# Designing a minibinder against a DUF6922 domain protein

The starting design is an 88-residue minibinder that rests its second and third helices against a DUF6922 domain-containing protein from the Parcubacteria group.

Target sequence: MKHMRKIPQKLQPFLWSKNVRELDLKRDKNYIIPQILAFGSLKEIKWLLKVYGKSKTRKVFLENPQPIFTASLLHFVKNFVLDIRRKEIDEKKYLTNIIGTAR

Starting design: SKVEKLKEEAEELIKETKKVVEKLKEVGEKKNVDVSFKYNAAMENLKEIEEMVKELDDEEPIKHMSDGAKGIGEKSEIIIKRLEKYAQ

This is the structural model for those sequences.
């Protein structure tokens, strides 16, 4: 990771479970990456990819499924953002079970 | 062409999704819950998706943009339902 070791305070709304000042990019990657992929805009996702690189972001996404995606968002993140086309994922591990998932 | 049809469908989906995001803002105001960061993030993301749809010339990336717009709408609807059920 480059000189961006400090997480910008503007990311706090996407990282609501922890104080951003107490987060560490390396130690907390398994929290930060899924949160930004699921809840960030393309702007925050671009920041994420700049900091971690696409390869590490893919690895964390694949190894740490969190049930925080809708089906459409999951497909967008997997296929467009991360370009993971050759690996099947167990979508159930990524999908939120919250009432009112839209179609 | 098929690309043009997919762009038209994506643009229509984006337009409909903006209505859902506006509803999120309205429900937040009604329930006295500040949803401004969620509203702004959703609208900014839809703007970027809309810009990419205009520049794309291949079917598959355009279909991915529609997935992105659908995802934003789905997240917004989840928040709306939580606010209607549990807020205030």
């Amino acid at each position: 990771m480059k000189h961006m070791r400090k997480i910008p305070q503007k990311l706090q709304p996407f990282l609501w479970s922890k104080n951003v000042r107490e987060l560490d990019l390396k130690r907390d990657k398994n929290y930060i990456i899924p949160q930004i992929l699921a809840f960030g805009s393309l702007k925050e996702i671009k920041w994420l990819l700049k900091v971690y690189g696409k390869s590490k972001t893919r690895k964390v996404f694949l190894e740490n499924p969190q049930p925080i995606f809708t089906a459409s968002l999951l497909h967008f993140v997997k296929n467009f953002v991360l370009d993971i086309r050759r690996k099947e994922i167990d979508e159930k591990k990524y999908l939120t079970n919250i009432i009112g998932t839209a179609r | 062409s098929k690309v043009e049809k997919l762009k038209e469908e994506a643009e229509e989906l984006i337009k409909e999704t903006k209505k859902v995001v506006e509803k999120l803002k309205e429900v937040g105001e009604k329930k006295n819950v500040d949803v401004s960061f969620k509203y702004n993030a959703a609208m900014e993301n839809l703007k970027e998706i809309e810009e990419m749809v205009k520049e794309l010339d291949d079917e598959e990336p355009i279909k991915h943009m529609s997935d992105g717009a659908k995802g934003i709408g789905e997240k917004s609807e989840i928040i709306i339902k939580r606010l209607e059920k549990y807020a205030q």

From binder helix 2, F37 lies against target P13 and F14, and E44 forms a salt bridge with target K43. Binder N45, E48 and M52 gather around target L42. From helix 3, H64, M65 and D67 cover the target's F76, N79 and F80. Binder E74 hydrogen-bonds to target T70 and S72, and binder K75 to the backbone of target A38.

All structures and binding outcomes here are computed predictions, not measurements. Each candidate makes one swap in the reference, the best design so far, and is compared with it.

## 1. H64D

H64D is predicted to boost binding greatly. The histidine on helix 3 lies against target N79 and F80, while the aspartate keeps the F80 contact and forms a salt bridge with target R85. Elsewhere, binder E60 meets R85, binder M65 reaches target F76, and binder E48 hydrogen-bonds to the backbone of target K43. Pairing a carboxylate with the positive arginine probably drives the gain. This candidate becomes the reference.

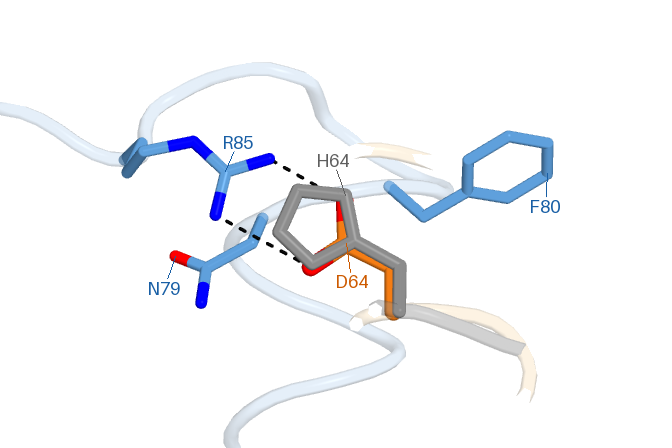
H64D beside target N79, F80 and R85, with the old side chain in gray, the new one in orange and target residues in blue. Dashes in these pictures mark polar contacts in a single prediction; the text follows the consensus of the predictions, so the two can differ.

## 2. K75E

Computed binding goes down sharply with K75E, and the swap is dropped. In the reference, this helix 3 lysine rests against target F39, which the glutamate only grazes. Lysine's long chain and positive charge may both suit an aromatic neighbor better than a shorter acid does.

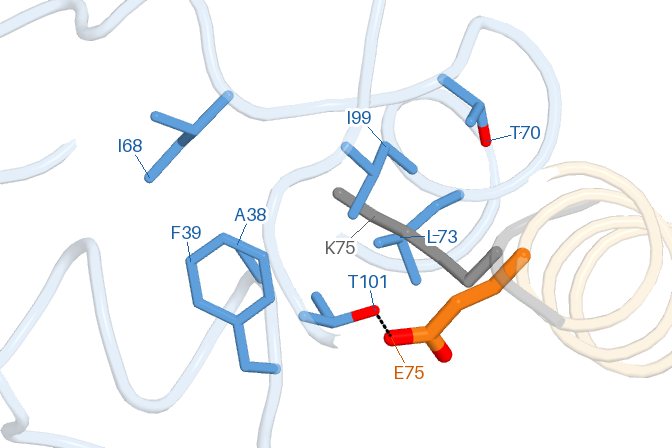
K75E with target A38, F39, T70, L73 and nearby residues.

## 3. D67E

Predicted affinity is lower with D67E, so the reference stands. The aspartate on helix 3 sits against target F76. The longer glutamate instead touches target S72 and H75, hydrogen-bonding to the serine. Binder D64 gains a hydrogen bond to H75, and binder E48 trades its bond to the target K43 backbone for a salt bridge with target K46. The new polar contacts apparently do not make up for aspartate's fit beside F76.

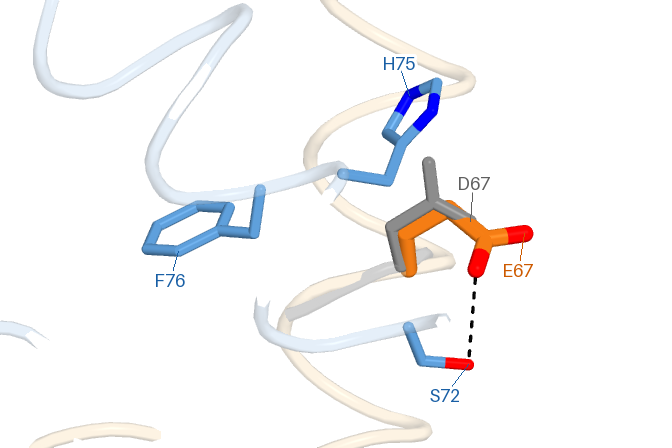
D67E with target S72, H75 and F76.

## 4. M65W

M65W is predicted to diminish binding severely and is not kept. The helix 3 methionine contacts target F76 and F80, and tryptophan reaches both plus target L42. However, binder M52 loses F80, and binder E48 loses its hydrogen bond to the target K43 backbone. The rigid ring probably crowds a hydrophobic patch that flexible methionine shares easily with its neighbors.

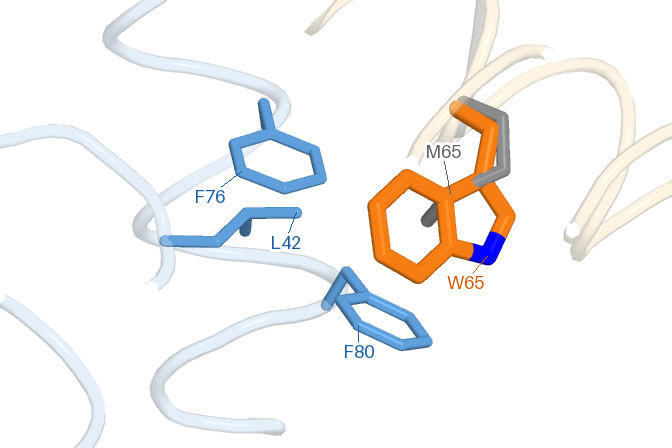
M65W among target L42, F76 and F80.

## 5. I49V

With I49V, predicted affinity is about the same, and I49 stays. Either side chain at this helix 2 position only brushes target L42, which may be why removing a methyl group matters little. Binder E48 gains contacts with target K43 and the L42 backbone, and binder P61 meets target F80, without evident benefit.

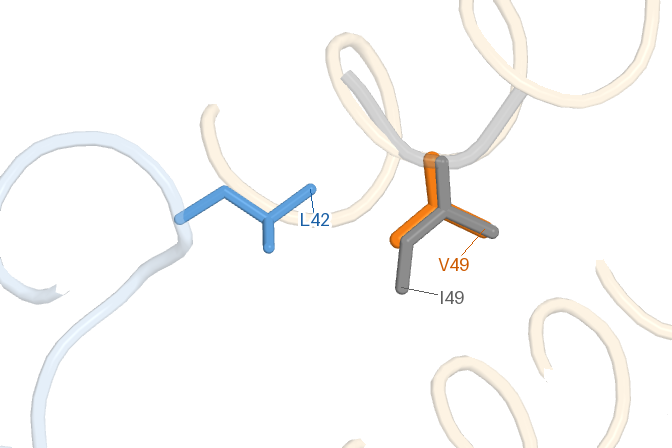
I49V beside target L42.

## 6. E60R

Predicted affinity is much lower for E60R, which is set aside. The glutamate on helix 3 lies against target R85 and forms a salt bridge with it. Arginine removes that pairing and puts a positive charge close to R85, so repulsion is a likely cause.

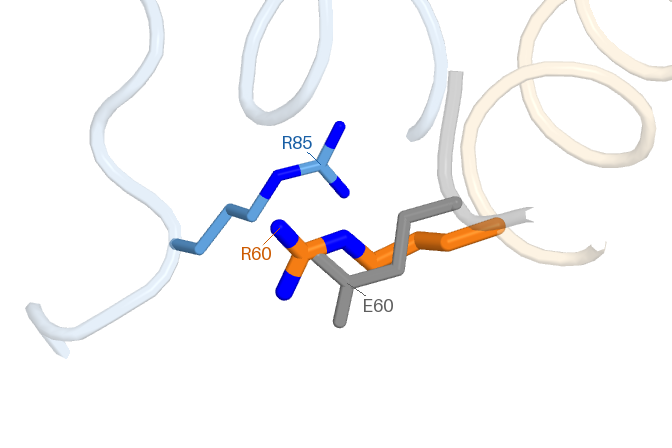
E60R beside target R85.

## 7. N45D

Computed binding goes up with N45D. Like the asparagine, this helix 2 aspartate touches target S41 and hydrogen-bonds to the backbone of target L42, but it also nestles against L42. A charged carboxylate is a strong acceptor for a backbone NH, which may explain the gain.

Binder E48 also exchanges its bond to the target K43 backbone for a salt bridge with target K46. Binder F37 loses target P13, and binder M65 loses target F76. The reference now carries H64D+N45D.

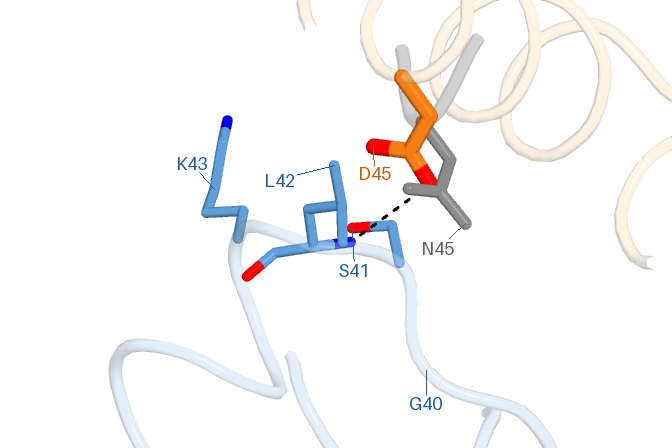
N45D with target G40, S41, L42 and K43.

## 8. F37M

F37M leaves computed binding essentially unchanged and is not carried forward. The phenylalanine on helix 2 leans on target F14, whereas methionine finds no lasting partner. That aromatic contact seems to contribute little.

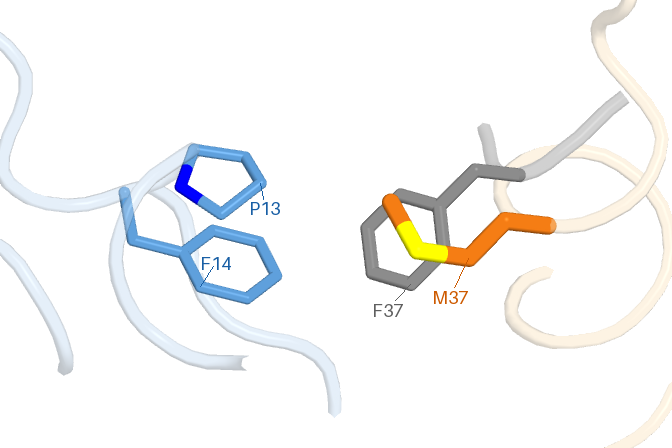
F37M near target P13 and F14.

## 9. E60A

Predicted affinity holds about level with E60A, and the reference keeps E60. Alanine gives up the salt bridge to target R85 and scarcely reaches that residue. The bridge therefore looks dispensable, perhaps because binder D64 also pairs with R85. Although E60R is made on an earlier reference, the comparison suggests that its penalty comes mainly from the added arginine.

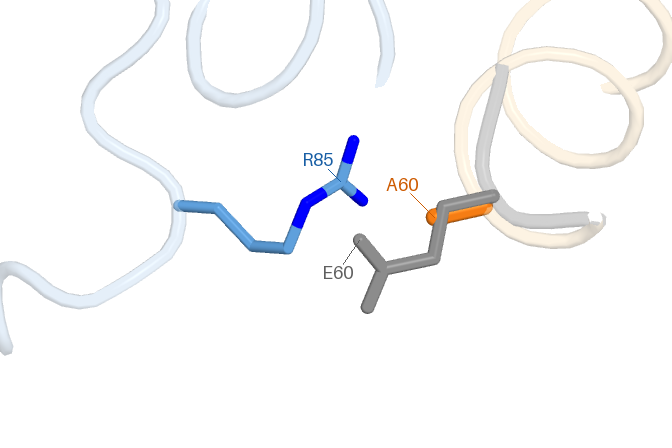
E60A beside target R85.

## 10. D67V

D67V is predicted to diminish binding, so D67 stays. Valine keeps the contact with target F76 and adds one with target S72. Binder E74 loses both its hydrogen bond and its close fit to target T70, while binder E44 gains a salt bridge with target K43. Both replacements for D67 reach S72 and fare worse, hinting that a longer or β-branched side chain disturbs the seating of helix 3.

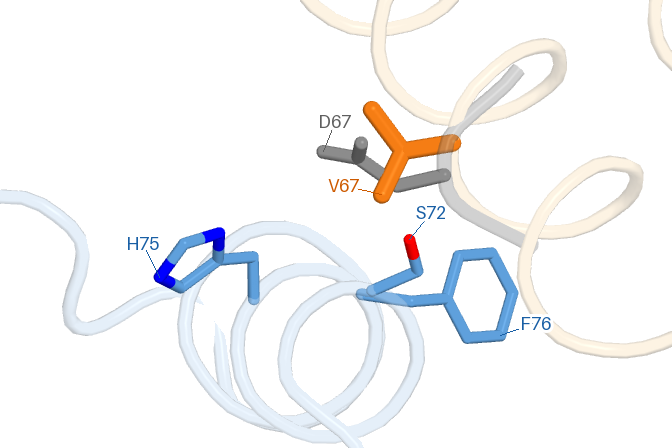
D67V with target S72, H75 and F76.

## 11. S66G

With S66G, computed binding goes down steeply, and the swap is discarded. Neither serine nor glycine keeps a consistent contact with the target, yet the binder shifts its pose. Direct contacts do not explain the loss. Glycine favors helices poorly and may loosen helix 3, which carries much of the interface.

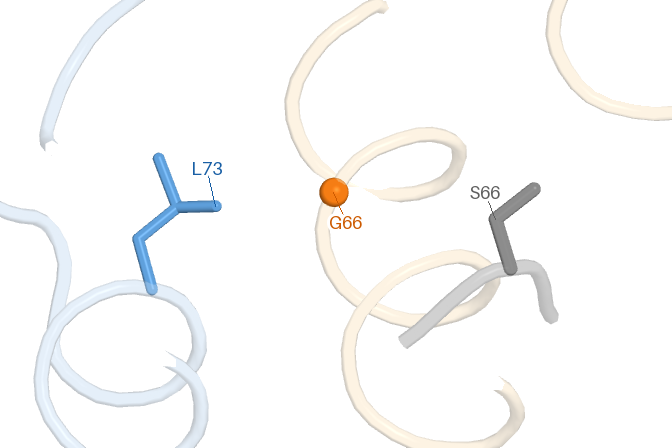
S66G near target L73, with the old binder laid onto the new pose.

## 12. E44K

E44K makes little difference to predicted affinity, leaving the reference as it is. The helix 2 glutamate, paired with target K43 in the starting design, only skims it in the reference. Lysine makes no sustained contact, so it presumably stays clear of the like charge.

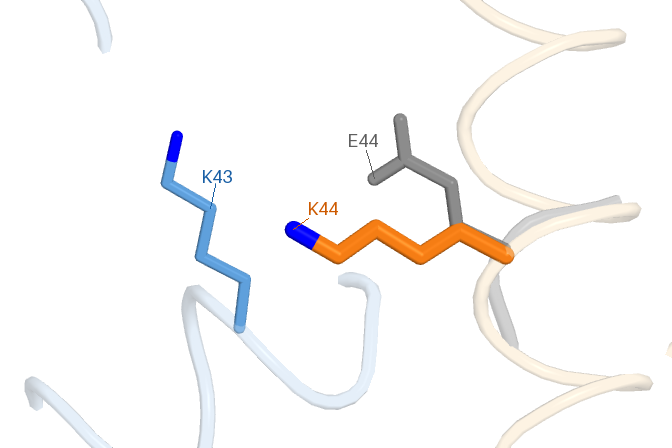
E44K near target K43.

## 13. K81A

Computed binding stays about the same with K81A, which is not adopted. The helix 3 lysine touches G100 in a target loop, and alanine loses that contact. The interaction appears to be peripheral.

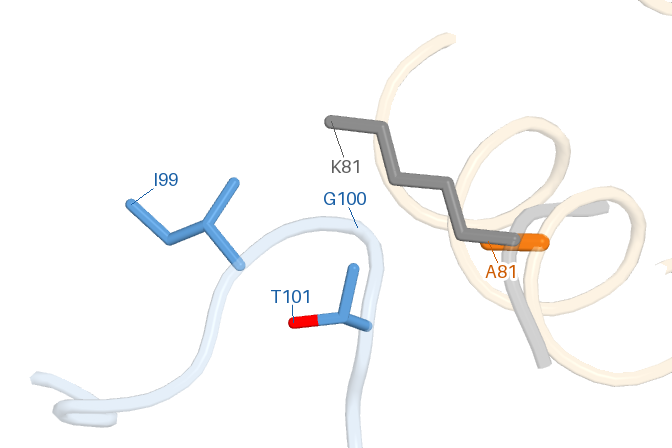
K81A with target I99, G100 and T101.

## 14. K70H

K70H is predicted to leave binding much as it is, and K70 remains. On helix 3, histidine settles against target S72, which the lysine hardly reaches, but binder E74 loses its hydrogen bond to that serine. The gain and loss may cancel, or both may be small.

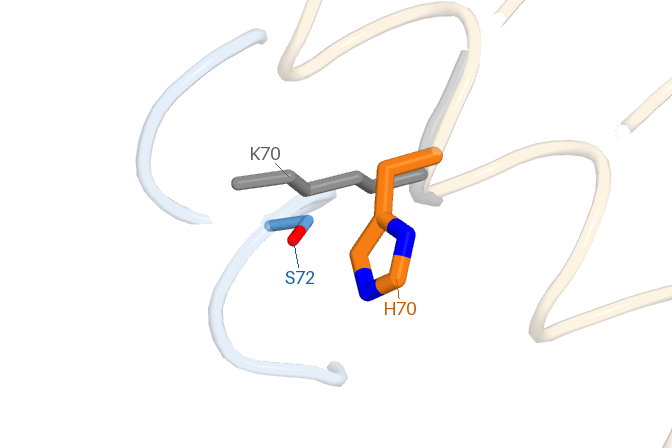
K70H beside target S72.

## 15. K70E

For K70E, predicted affinity is roughly unchanged, so the reference holds. Glutamate replaces lysine's glancing contact with a closer fit and a hydrogen bond to target S72. A surface hydrogen bond often just replaces one to water, which could explain the lack of benefit.

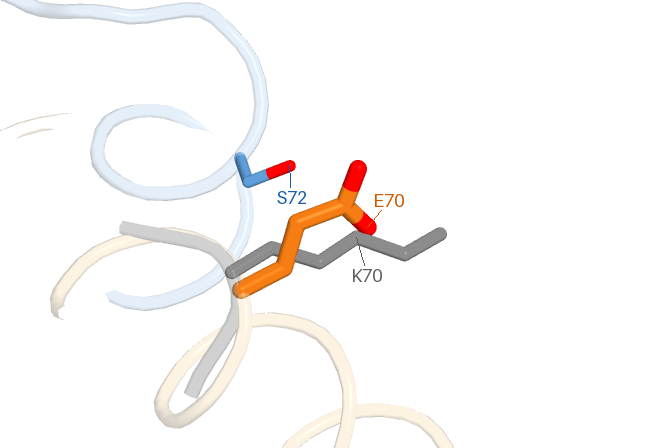
K70E beside target S72.

## 16. K81N

K81N has no clear effect on computed binding and is not kept. Like alanine, asparagine gives up the lysine's contact with target G100, again suggesting that little depends on it.

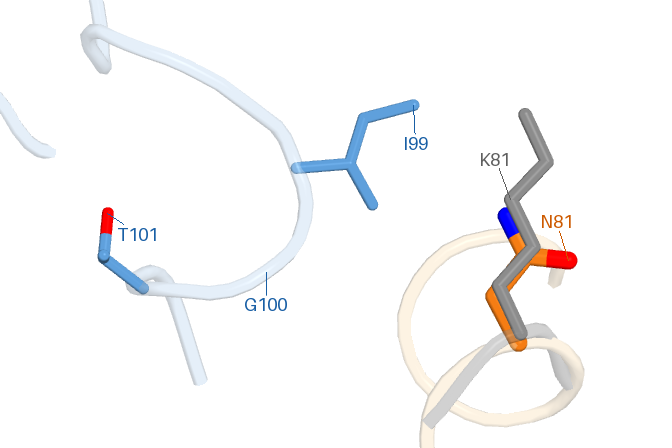
K81N with target I99, G100 and T101.

## The best design and what the target favors

The best design is candidate 7, H64D+N45D. Its predicted affinity is far higher than that of the starting design, and its interface is modeled with confidence.

Final sequence: SKVEKLKEEAEELIKETKKVVEKLKEVGEKKNVDVSFKYNAAMEDLKEIEEMVKELDDEEPIKDMSDGAKGIGEKSEIIIKRLEKYAQ

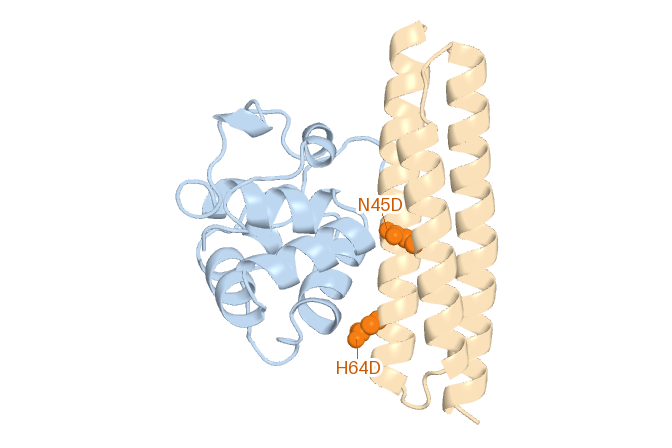
The whole final complex, with the target in pale blue, the binder in pale orange and the side chains from H64D+N45D as orange spheres.

The predictions favor aspartates at two binder positions: D64, paired with target R85 beside F80, and D45, hydrogen-bonded to the backbone of target L42. At the target's F76 and F80 patch, they prefer flexible methionine to tryptophan at binder position 65, and aspartate to glutamate or valine at 67. They also favor keeping binder K75, which in the final model hydrogen-bonds to the backbone of target G40.

Binder E48 pairs with target K46, M52 covers target F80, and E74 hydrogen-bonds to target T70 and S72, though no swap tests these three directly. Binder positions 37, 44, 49, 70 and 81 tolerate the swaps tried, and 60 tolerates alanine. The changes to avoid, by these predictions, are a positive charge at 60 facing target R85, an acid at 75, a bulky ring at 65 and glycine at 66 within helix 3.